# Reading a nanobody interface on a DUF3826 domain, one substitution at a time

The target is a DUF3826 domain-containing protein from *Chryseobacterium*, and the binder is a nanobody of 116 residues. The nanobody covers a mostly helical face of the target: a greasy strip of leucines, isoleucines and a methionine, edged by acidic, basic and amide side chains, with a few loop residues at the rim. Every effect on binding described here comes from a structure prediction model, and none was tested in a laboratory.

Target sequence: MRKLILILLFCIGLNTFAQTGNQVKELFLKIKKDAKIDRNDTAVYDILDEFYNKNLQAENDEMTPETIQRIEKLASNPDTKNLHILLLFLMYQQHISRTSMVGKAPDTEFQTETMTLLENESREIYGKVPAIIYVYKAEALDGAKKKEEAKTVLDQGLKEYPDSVPLKVYRYLNTKDEVLRNDLVKNHPNHWMVQQFGIK

Starting nanobody sequence: EVQLVESGGGQVETGGSLRLSCQASGSVSRILLMAWFRQRPGKEREFVATILWSTGSTTYGSSVKGRFTISRDNAKSTVYLQMNSLKPEDTAVYYCYALGISSDSWGQGTQVTVSS

Backbone model:
């Protein structure tokens, strides 16, 4: 069984062809039109939060075949509420995986548009935004060379998720804040992102 | 690895019809949706139609609704795009897309040319 692999690309990307935010927005709005929307059904929100916690927040990758099977079950079930959110998230995730596997930078316009759509929809339906959307949106904005916009997203995410290691790491890389560096080194020295980015 | 093969493109006069096919081959992850996109000359790639695998539900881009129909062959990982009442502005490279649980894939595209 193939694991969902998150590859965090906090780097200068190569241009990719042919994807724009326009193509994803129209698809998303059409999928949303047919979605069974229920603000009280948290199954999609919770699986995004589980993906975040096991893949990003945990000190080491804790993704399991069982988590992947639960994602598949939700995505394949015609009665899943708020399915448009999960489908768009998976489109994003597969784009990142595909571009990374061939050594190409992801399409930053697709990234920023997709994460903006997910942020707005999650806030509308659930009254809150999953932490992974803040992480991915900041990553997209940094890849698009929009350093100040990325900072705004990271500050907003840390207000809602003050213990998020991925958000702290990206916020440190954004402006090199010494308070954040000291926090990461003291409290999360073995976290895979702290190690990967050489934060000492 | 999923490979998508489009076929059925070609040249047709205004008002004519074409039927595109897209077949997924190889080891296919569980398909969640398949879609058609197009890239018109000098334009960005745009959404045309999609079908959700779990429900069979179909949706269409505004410029093609009422003229184009997406469908699938149940026992096959294949989708079709029936294009009727074609206009010169439908001239484009048409791309098939498949979203799966573990991967996605894009076809290499098939040219559709609608002449006046």
């Amino acid at each position: 069984m193939r694991k969902l692999i998150l590859i965090l690309l906090f780097c200068i990307g190569l241009n990719t062809f042919a994807q724009t935010g326009n193509q994803v927005k129209e698809l998303f709005l059409k999928i949303k039109k047919d979605a069974k929307i229920d603000r009280n059904d948290t199954a999609v929100y919770d699986i995004l939060d589980e993906f975040y916690n096991k893949n990003l927040q945990a000190e080491n990758d804790e993704m399991t075949p069982e988590t992947i099977q639960r994602i598949e079950k939700l995505a394949s079930n015609p009665d899943t509420k708020n399915l448009h959110i999960l489908l768009l998230f998976l489109m994003y995730q597969q784009h990142i995986s595909r571009t990374s596997m061939v050594g190409k930078a992801p399409d930053t316009e697709f990234q920023t548009e997709t994460m903006t759509l997910l942020e707005n929809e999650s806030r509308e339906i659930y009254g809150k935004v999953p932490a992974i959307i803040y992480v991915y949106k900041a990553e997209a904005l940094d890849g698009a060379k929009k350093k100040e916009e990325a900072k705004t997203v990271l500050d907003q995410g840390l207000k809602e998720y003050p213990d998020s290691v991925p958000l702290k790491v990206y916020r440190y890389l954004n402006t090199k804040d010494e308070v954040l560096r000291n926090d990461l080194v003291k409290n999360h020295p073995n976290h895979w992102m702290v190690q990967q980015f050489g934060i000492k | 690895e999923v490979q998508l093969v489009e076929s059925g493109g070609g040249q047709v006069e205004t008002g004519g019809s074409l039927r595109l096919s897209c077949q997924a081959s190889g080891s296919v992850s569980r398909i969640l949706l398949m879609a058609w996109f197009r890239q018109r000359p000098g334009k960005e790639r745009e959404f045309v139609a999609t079908i959700l695998w779990s429900t069979g539900s179909t949706t269409y881009g505004s410029s093609v609704k009422g003229r184009f129909t997406i469908s699938r062959d149940n026992a096959k990982s294949t989708v079709y795009l029936q294009m009727n009442s074609l206009k010169p502005e439908d001239t484009a490279v048409y791309y098939c897309y498949a979203l799966g649980i573990s991967s996605d894939s894009w076809g290499q595209g098939t040219q559709v040319t609608v002449s006046s």

Numbering runs straight along each chain as shown, so it won't match the usual antibody schemes.

In the starting model, the nanobody's CDR3 did much of the greasy work. Y97 packed on the target's M91, L99 on L90, M91 and Q94, and I101 on I71 and E72, while I101's backbone also hydrogen-bonded to Q94. D104 formed a salt bridge with the target's R98. In CDR1, R30 paired with the target's E72 and L32 sat on A75 and L87. CDR2 reached D34 through S57, K30 through T59, and P78 through S54 and T55. Framework residue F47 covered E26, L27 and K30.

Each round below changed the current lead, meaning the best design up to that point.

## 1. V28T, S57G and D104S

The V28T, S57G, D104S variant's binding to the target was predicted to fall far below that of the current lead, so the starting design stayed in place. V28, in CDR1, had no steady target contact. S57 had hydrogen-bonded to the target's D34, and D104 had held R98 by charge and packed on Q94. The model found no placement it trusted for the new version, so its contacts can't be read. Glycine has no side chain to reach D34 and serine has no charge to offer R98, which may have contributed, but the round can't divide the blame.

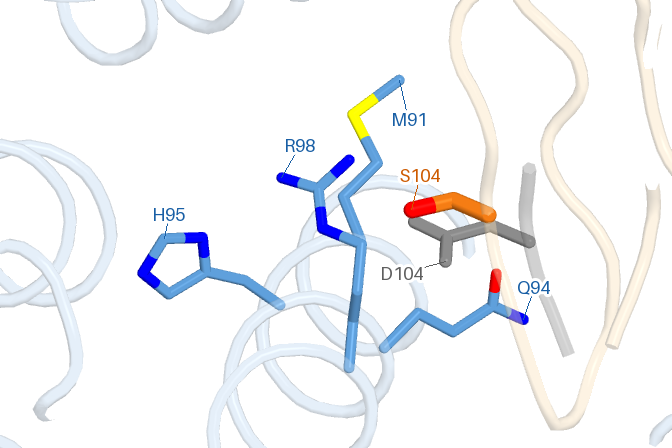
Close-up of D104S near the target's M91, Q94, H95 and R98, with the old side chain gray, the new one orange and the target's residues blue. These views use one predicted model apiece and draw its polar contacts as dashes; only those that persist from model to model count as bonds in the text.

## 2. T55F, L99W and S103N

For T55F, L99W and S103N together, the predicted binding outlook was strongly negative, and the lead did not change. T55 in CDR2 had packed on the target's P78. L99 in CDR3 had nestled against L90, M91 and Q94, while S103 only grazed Q94. No reliable pose came back for the triple variant. Tryptophan is much bulkier than leucine, so it may not have fitted among three target side chains, though the other two substitutions could equally have mattered.

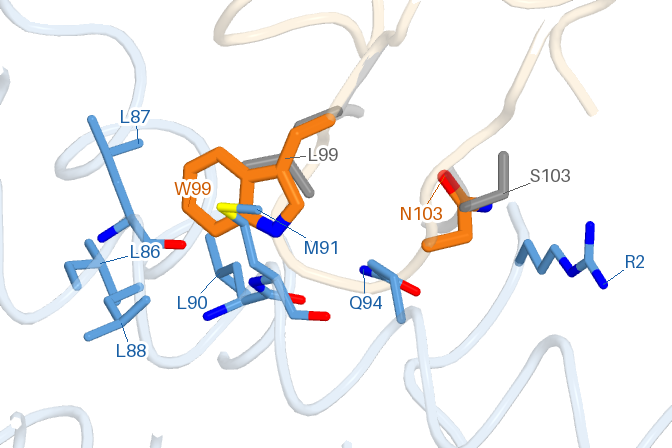
L99W and S103N laid onto the earlier design's pose, with the target's R2, L86, L87, L88, L90, M91 and Q94 drawn.

## 3. L32V, L99W and I101D

With L32V, L99W and I101D applied, contact with the target was expected to weaken severely, and the starting design remained the lead. All three positions had faced the greasy strip: L32 on the target's A75 and L87, L99 on L90, M91 and Q94, and I101 on I71 and E72. The variant's position on the target could not be predicted with confidence. I101D looks the most awkward on paper, since it puts a negative charge where a greasy side chain had met I71 and the acidic E72. That remains an inference, because the three came together.

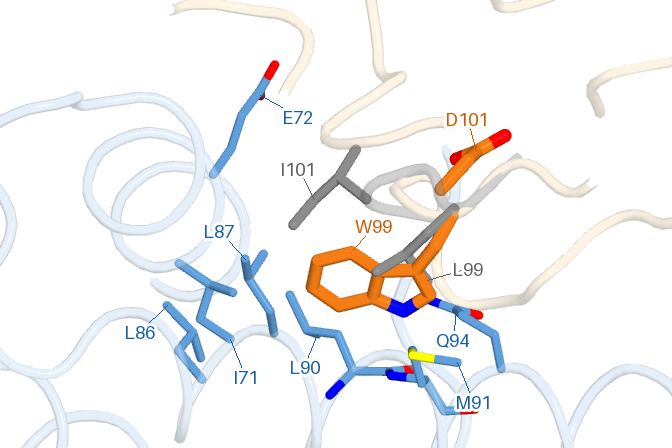
L99W and I101D laid onto the earlier design's pose, with the target's I71, E72, L86, L87, L90, M91 and Q94 drawn.

## 4. D104Q

D104Q appeared strongly detrimental to binding in the model, and the lead was kept. This was a single substitution, so the predicted loss belongs to it alone. D104, in CDR3, had packed on the target's Q94 and formed a salt bridge with R98. Glutamine is polar but uncharged, so it can't replace that salt bridge, and it is also longer than aspartate. Either feature might have been the problem. The model gave no dependable pose to show which.

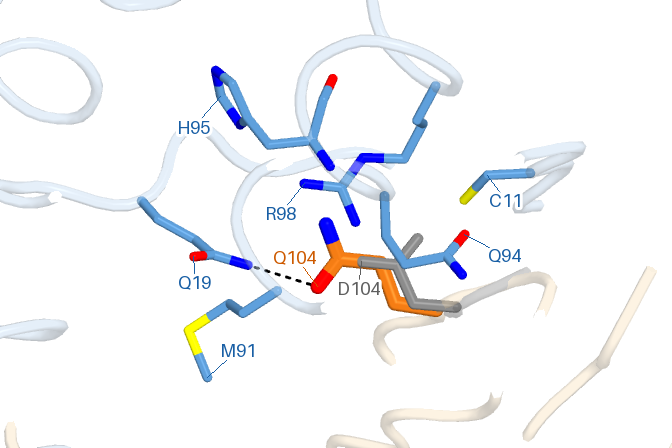
Close-up of D104Q, with the target's C11, Q19, M91, Q94, H95 and R98 drawn.

## 5. S103A

Our model suggested that S103A had little effect on recognition of the target. The result was about level with the current lead, so the substitution was not carried forward. S103, in CDR3, had only brushed the target's Q94, and A103 did the same. Elsewhere, the nanobody's L99 no longer packed on L90. The serine's hydroxyl was probably doing little here, which would explain why removing it cost so little.

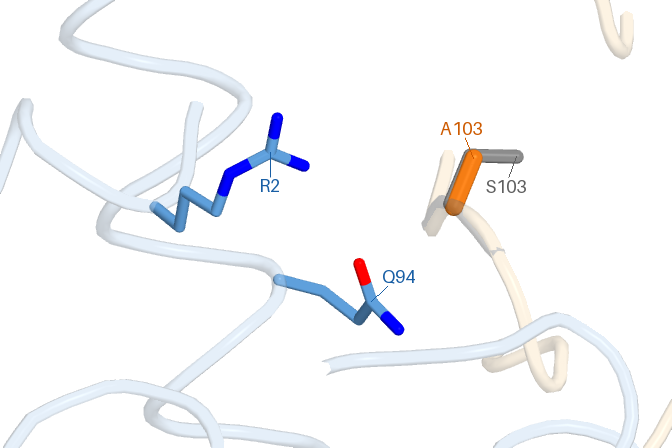
Close-up of S103A, with the target's R2 and Q94 drawn.

## 6. V28T, R30Y and D104S

When V28T, R30Y and D104S were introduced into the current lead, predicted binding declined sharply, and the lead held. V28 had no steady contact to lose. R30 in CDR1 had made a salt bridge with the target's E72, and D104 had made one with R98. Tyrosine and serine are both uncharged, so the variant gave up both charge pairs at once, a plausible reason for the drop. No trustworthy pose was available to confirm it.

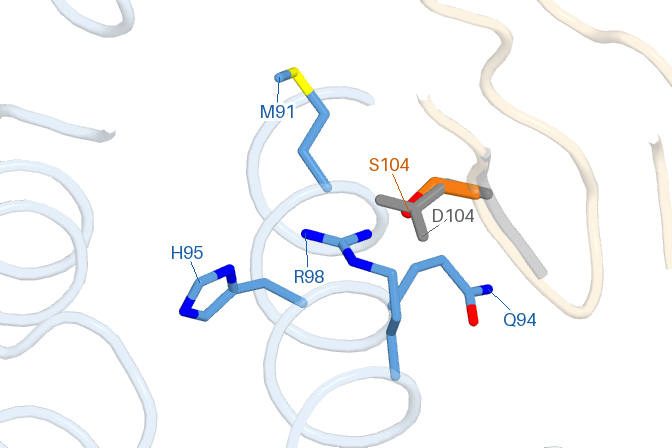
D104S laid onto the earlier design's pose, with the target's M91, Q94, H95 and R98 drawn.

## 7. S54K, S102T and D104S

The S54K, S102T, D104S variant was predicted to outperform the current lead, and it became the new one. In CDR2, S54 had touched the target's P78, whereas K54 packed on A75 and S76. In CDR3, S102 had barely met Q94, whereas T102 packed on I68, where threonine's extra methyl probably helps. S104 kept its packing on Q94 but lost the salt bridge with R98. The nanobody's I101 also picked up M63 and I68.

The gain belongs to the set. It does show that losing the charge at 104 can be tolerated in the right company, so charge alone may not explain D104Q.

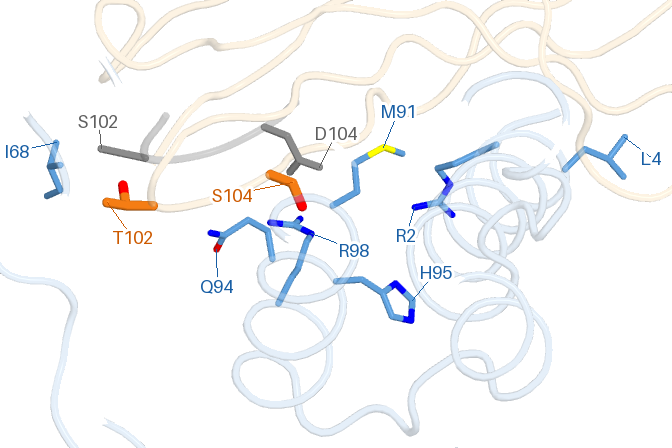
Close-up of D104S and S102T, with the target's R2, L4, I68, M91, Q94, H95 and R98 drawn.

## 8. L32V, T59Q and I101G

For L32V, T59Q and I101G, the predicted binding outlook was strongly negative, so the round 7 design stayed in the lead. In that design, L32 packed on the target's I71 and L87, T59 packed on K30, and I101 covered M63, I68, I71 and E72 while its backbone hydrogen-bonded to Q94. The model could not place the variant convincingly. Glycine has no side chain to cover those four residues, which makes I101G a reasonable suspect, though not an isolated one.

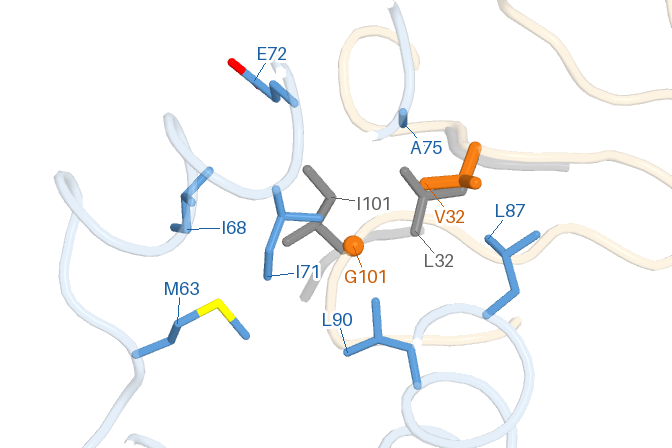
I101G and L32V laid onto the earlier design's pose, with the target's M63, I68, I71, E72, A75, L87 and L90 drawn.

## 9. R30G, L52Y and S103G

With R30G, L52Y and S103G in place, contact with the target was expected to weaken greatly, and the lead was unchanged. R30 now packed on the target's I68, L52 in CDR2 lay at the edge of L87, and the backbone of S103 hydrogen-bonded to Q94. No confident arrangement emerged for the variant. R30G removes the side chain that covered I68, while L52Y adds bulk and a hydroxyl near a leucine. Either might have hurt, and the round doesn't separate them.

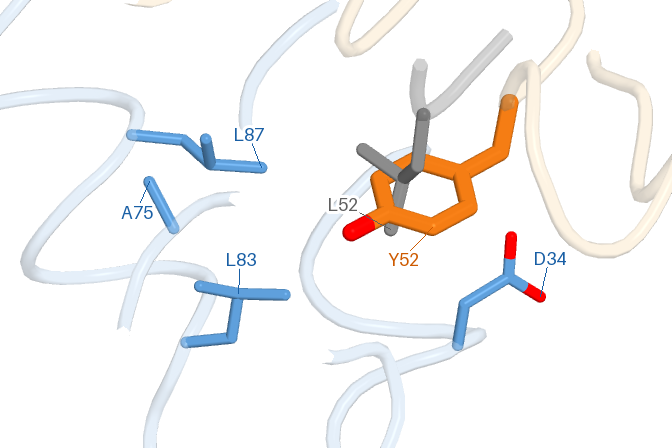
Close-up of L52Y, with the target's D34, A75, L83 and L87 drawn.

## 10. R30H

R30H appeared beneficial to binding in the model, and it was carried forward as part of the new lead. R30 had packed on the target's I68. H30 kept that packing and added a hydrogen bond to E72. Histidine offers both a flat ring and polar nitrogens, which probably suits a spot with a greasy neighbor beside an acidic one. The nanobody's framework residue R45 also regained packing on Q23. As a lone substitution, R30H can be credited with the predicted gain.

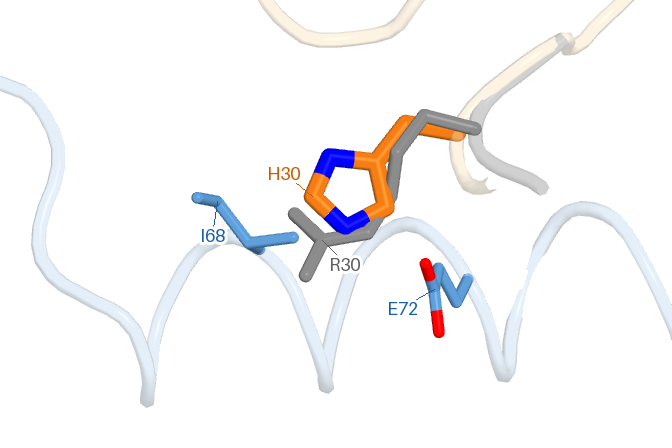
Close-up of R30H, with the target's I68 and E72 drawn.

## 11. T55A, Y97I and T102N

Our model suggested that T55A, Y97I and T102N together badly hindered recognition of the target, so the lead stayed as it was. T55 had packed on the target's P78, Y97 on M91 and T102 on I68. The variant had no pose worth interpreting. Y97I gives up an aromatic ring over M91, and T102N swaps a methyl for a more polar amide beside I68. Both are plausible costs, but the data don't rank them.

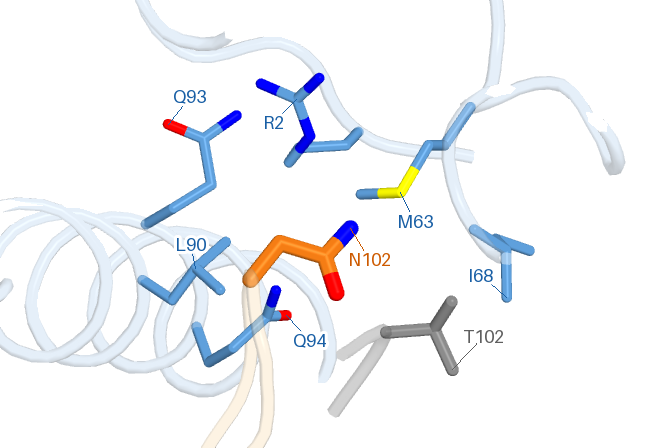
T102N laid onto the earlier design's pose, with the target's R2, M63, I68, L90, Q93 and Q94 drawn.

## 12. V28T, I31L and G100A

When V28T, I31L and G100A were introduced into the current lead, predicted binding improved, and all three were kept. Positions 28 and 31, in CDR1, had no steady target contact before or after. Position 100, in CDR3, lightly touched the target's Q94 both times. Elsewhere, the nanobody's T50 gained packing on the target's I31, while L32 lost I71, L99 lost L87 and S104 lost its packing on Q94. These contacts don't explain the improvement.

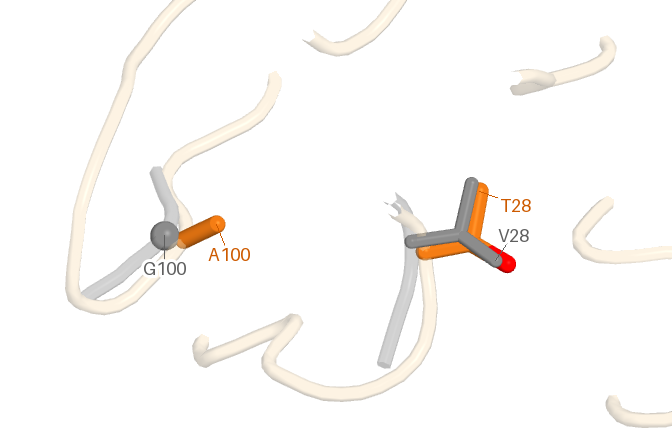
Close-up of G100A and V28T, where no target residue is close enough to be drawn.

## 13. S103T

The S103T variant was predicted to fall far short of the current lead, and it was dropped. The backbone of S103 had hydrogen-bonded to the target's Q94. With T103 that bond was gone, only a faint touch on Q94 remained, and the whole pose shifted. T50 also lost its packing on the target's I31. Threonine is bulkier than serine, so crowding is a fair guess. S103A, which was tolerated in an earlier background, made the residue smaller.

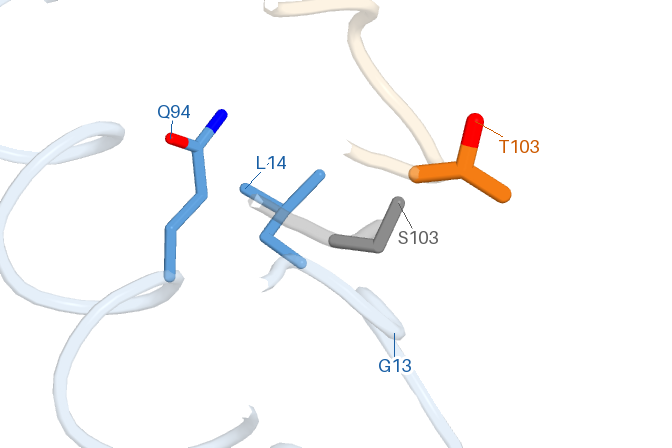
Close-up of S103T, with the target's G13, L14 and Q94 drawn.

## 14. H30Y, T59N and S103L

For H30Y, T59N and S103L, the predicted binding outlook was strongly negative, leaving the lead as it stood. H30 had packed on the target's I68 and hydrogen-bonded to E72, T59 had packed on K30, and the backbone of S103 had bonded to Q94. The model offered no reliable placement. S103L adds even more bulk than S103T did, so it may have caused similar trouble, but the other two substitutions can't be cleared.

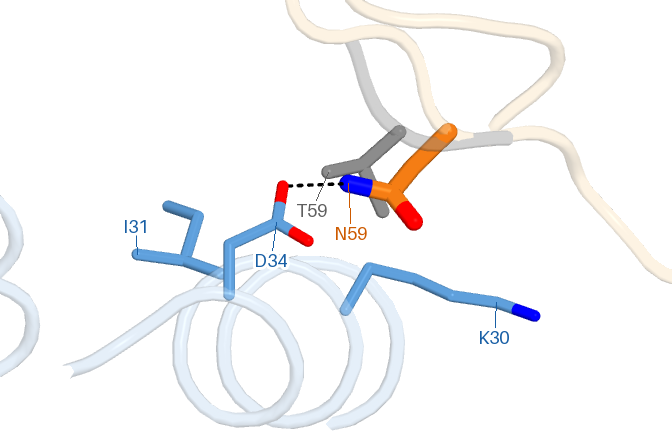
Close-up of T59N, with the target's K30, I31 and D34 drawn.

## 15. Y97R, I101L and S104T

With Y97R, I101L and S104T applied, contact with the target was expected to weaken drastically, and the lead held. Y97 had packed on the target's M91. I101 had covered M63, I68, I71 and E72, with its backbone bonded to Q94, and the backbone of S104 had bonded to R98. No credible pose was found. Y97R is the largest chemical change, trading an aromatic ring for a positive charge next to a methionine, so it is a likely contributor but not a proven one.

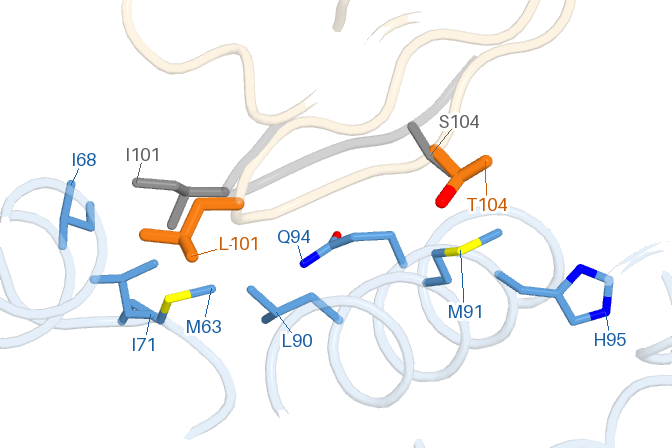
I101L and S104T laid onto the earlier design's pose, with the target's M63, I68, I71, L90, M91, Q94 and H95 drawn.

## 16. T50Q, T58N and T59S

T50Q, T58N and T59S together appeared strongly detrimental to binding in the model, and they were not adopted. All three sit in CDR2. T50 had packed on the target's L27 and I31, T58 had skirted D34, and T59 had packed on K30. The variant's pose could not be trusted. Glutamine is larger and more polar than threonine, a poor match for L27 and I31, while T59S removes a methyl. Which of them mattered most is unresolved.

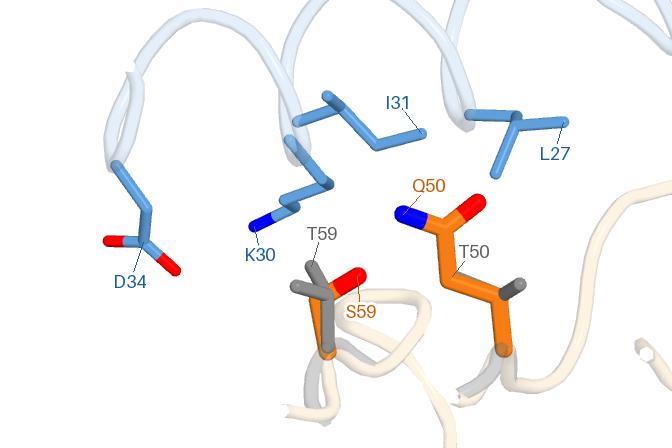
T50Q and T59S laid onto the earlier design's pose, with the target's L27, K30, I31 and D34 drawn.

## The best design and what this target wants

The best design was the round 12 lead. It carries V28T, R30H, I31L, S54K, G100A, S102T and D104S, and it was predicted to bind far better than the start. In its modelled complex, K54 forms a salt bridge with the target's E72, and framework residue E1 forms one with R98.

Best design sequence: EVQLVESGGGQVETGGSLRLSCQASGSTSHLLLMAWFRQRPGKEREFVATILWKTGSTTYGSSVKGRFTISRDNAKSTVYLQMNSLKPEDTAVYYCYALAITSSSWGQGTQVTVSS

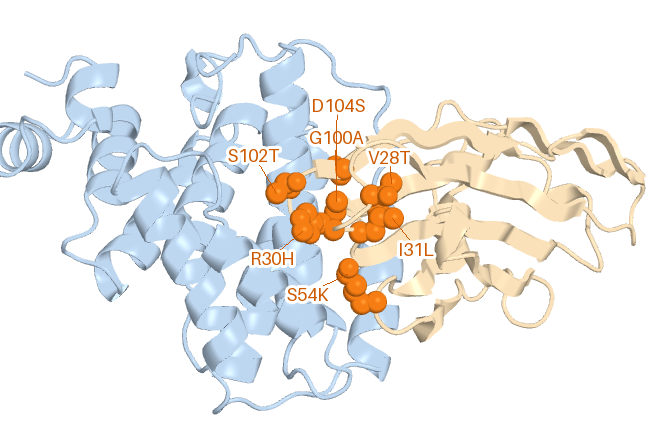
The whole final complex, with the target pale blue, the binder pale orange and the side chains that differ from the start shown as orange spheres.

The predictions favor a greasy CDR3 core: Y97 on the target's M91, L99 on L90, M91 and Q94, and I101 across M63, I68, I71 and E72. Every set that altered one of these did badly, including both with L99W and those with I101D, I101G or I101L. None was tested alone, so the case for keeping them is strong but circumstantial. The same goes for L32 on L87, and for T50 and T59 over L27, I31 and K30.

Around E72, the predictions favor histidine at 30, the clearest single gain, with lysine at 54 as a likely partner. Tyrosine at 30 appeared only in failing sets. At 102, threonine suits I68 better on paper than asparagine, though both came with other changes.

Position 103 is best kept small. Alanine was neutral in the starting design, but threonine alone was costly in a later lead. At 104, glutamine is best avoided. Serine worked alongside S54K and S102T but also appeared in two failing sets, so its value seems to depend on its surroundings.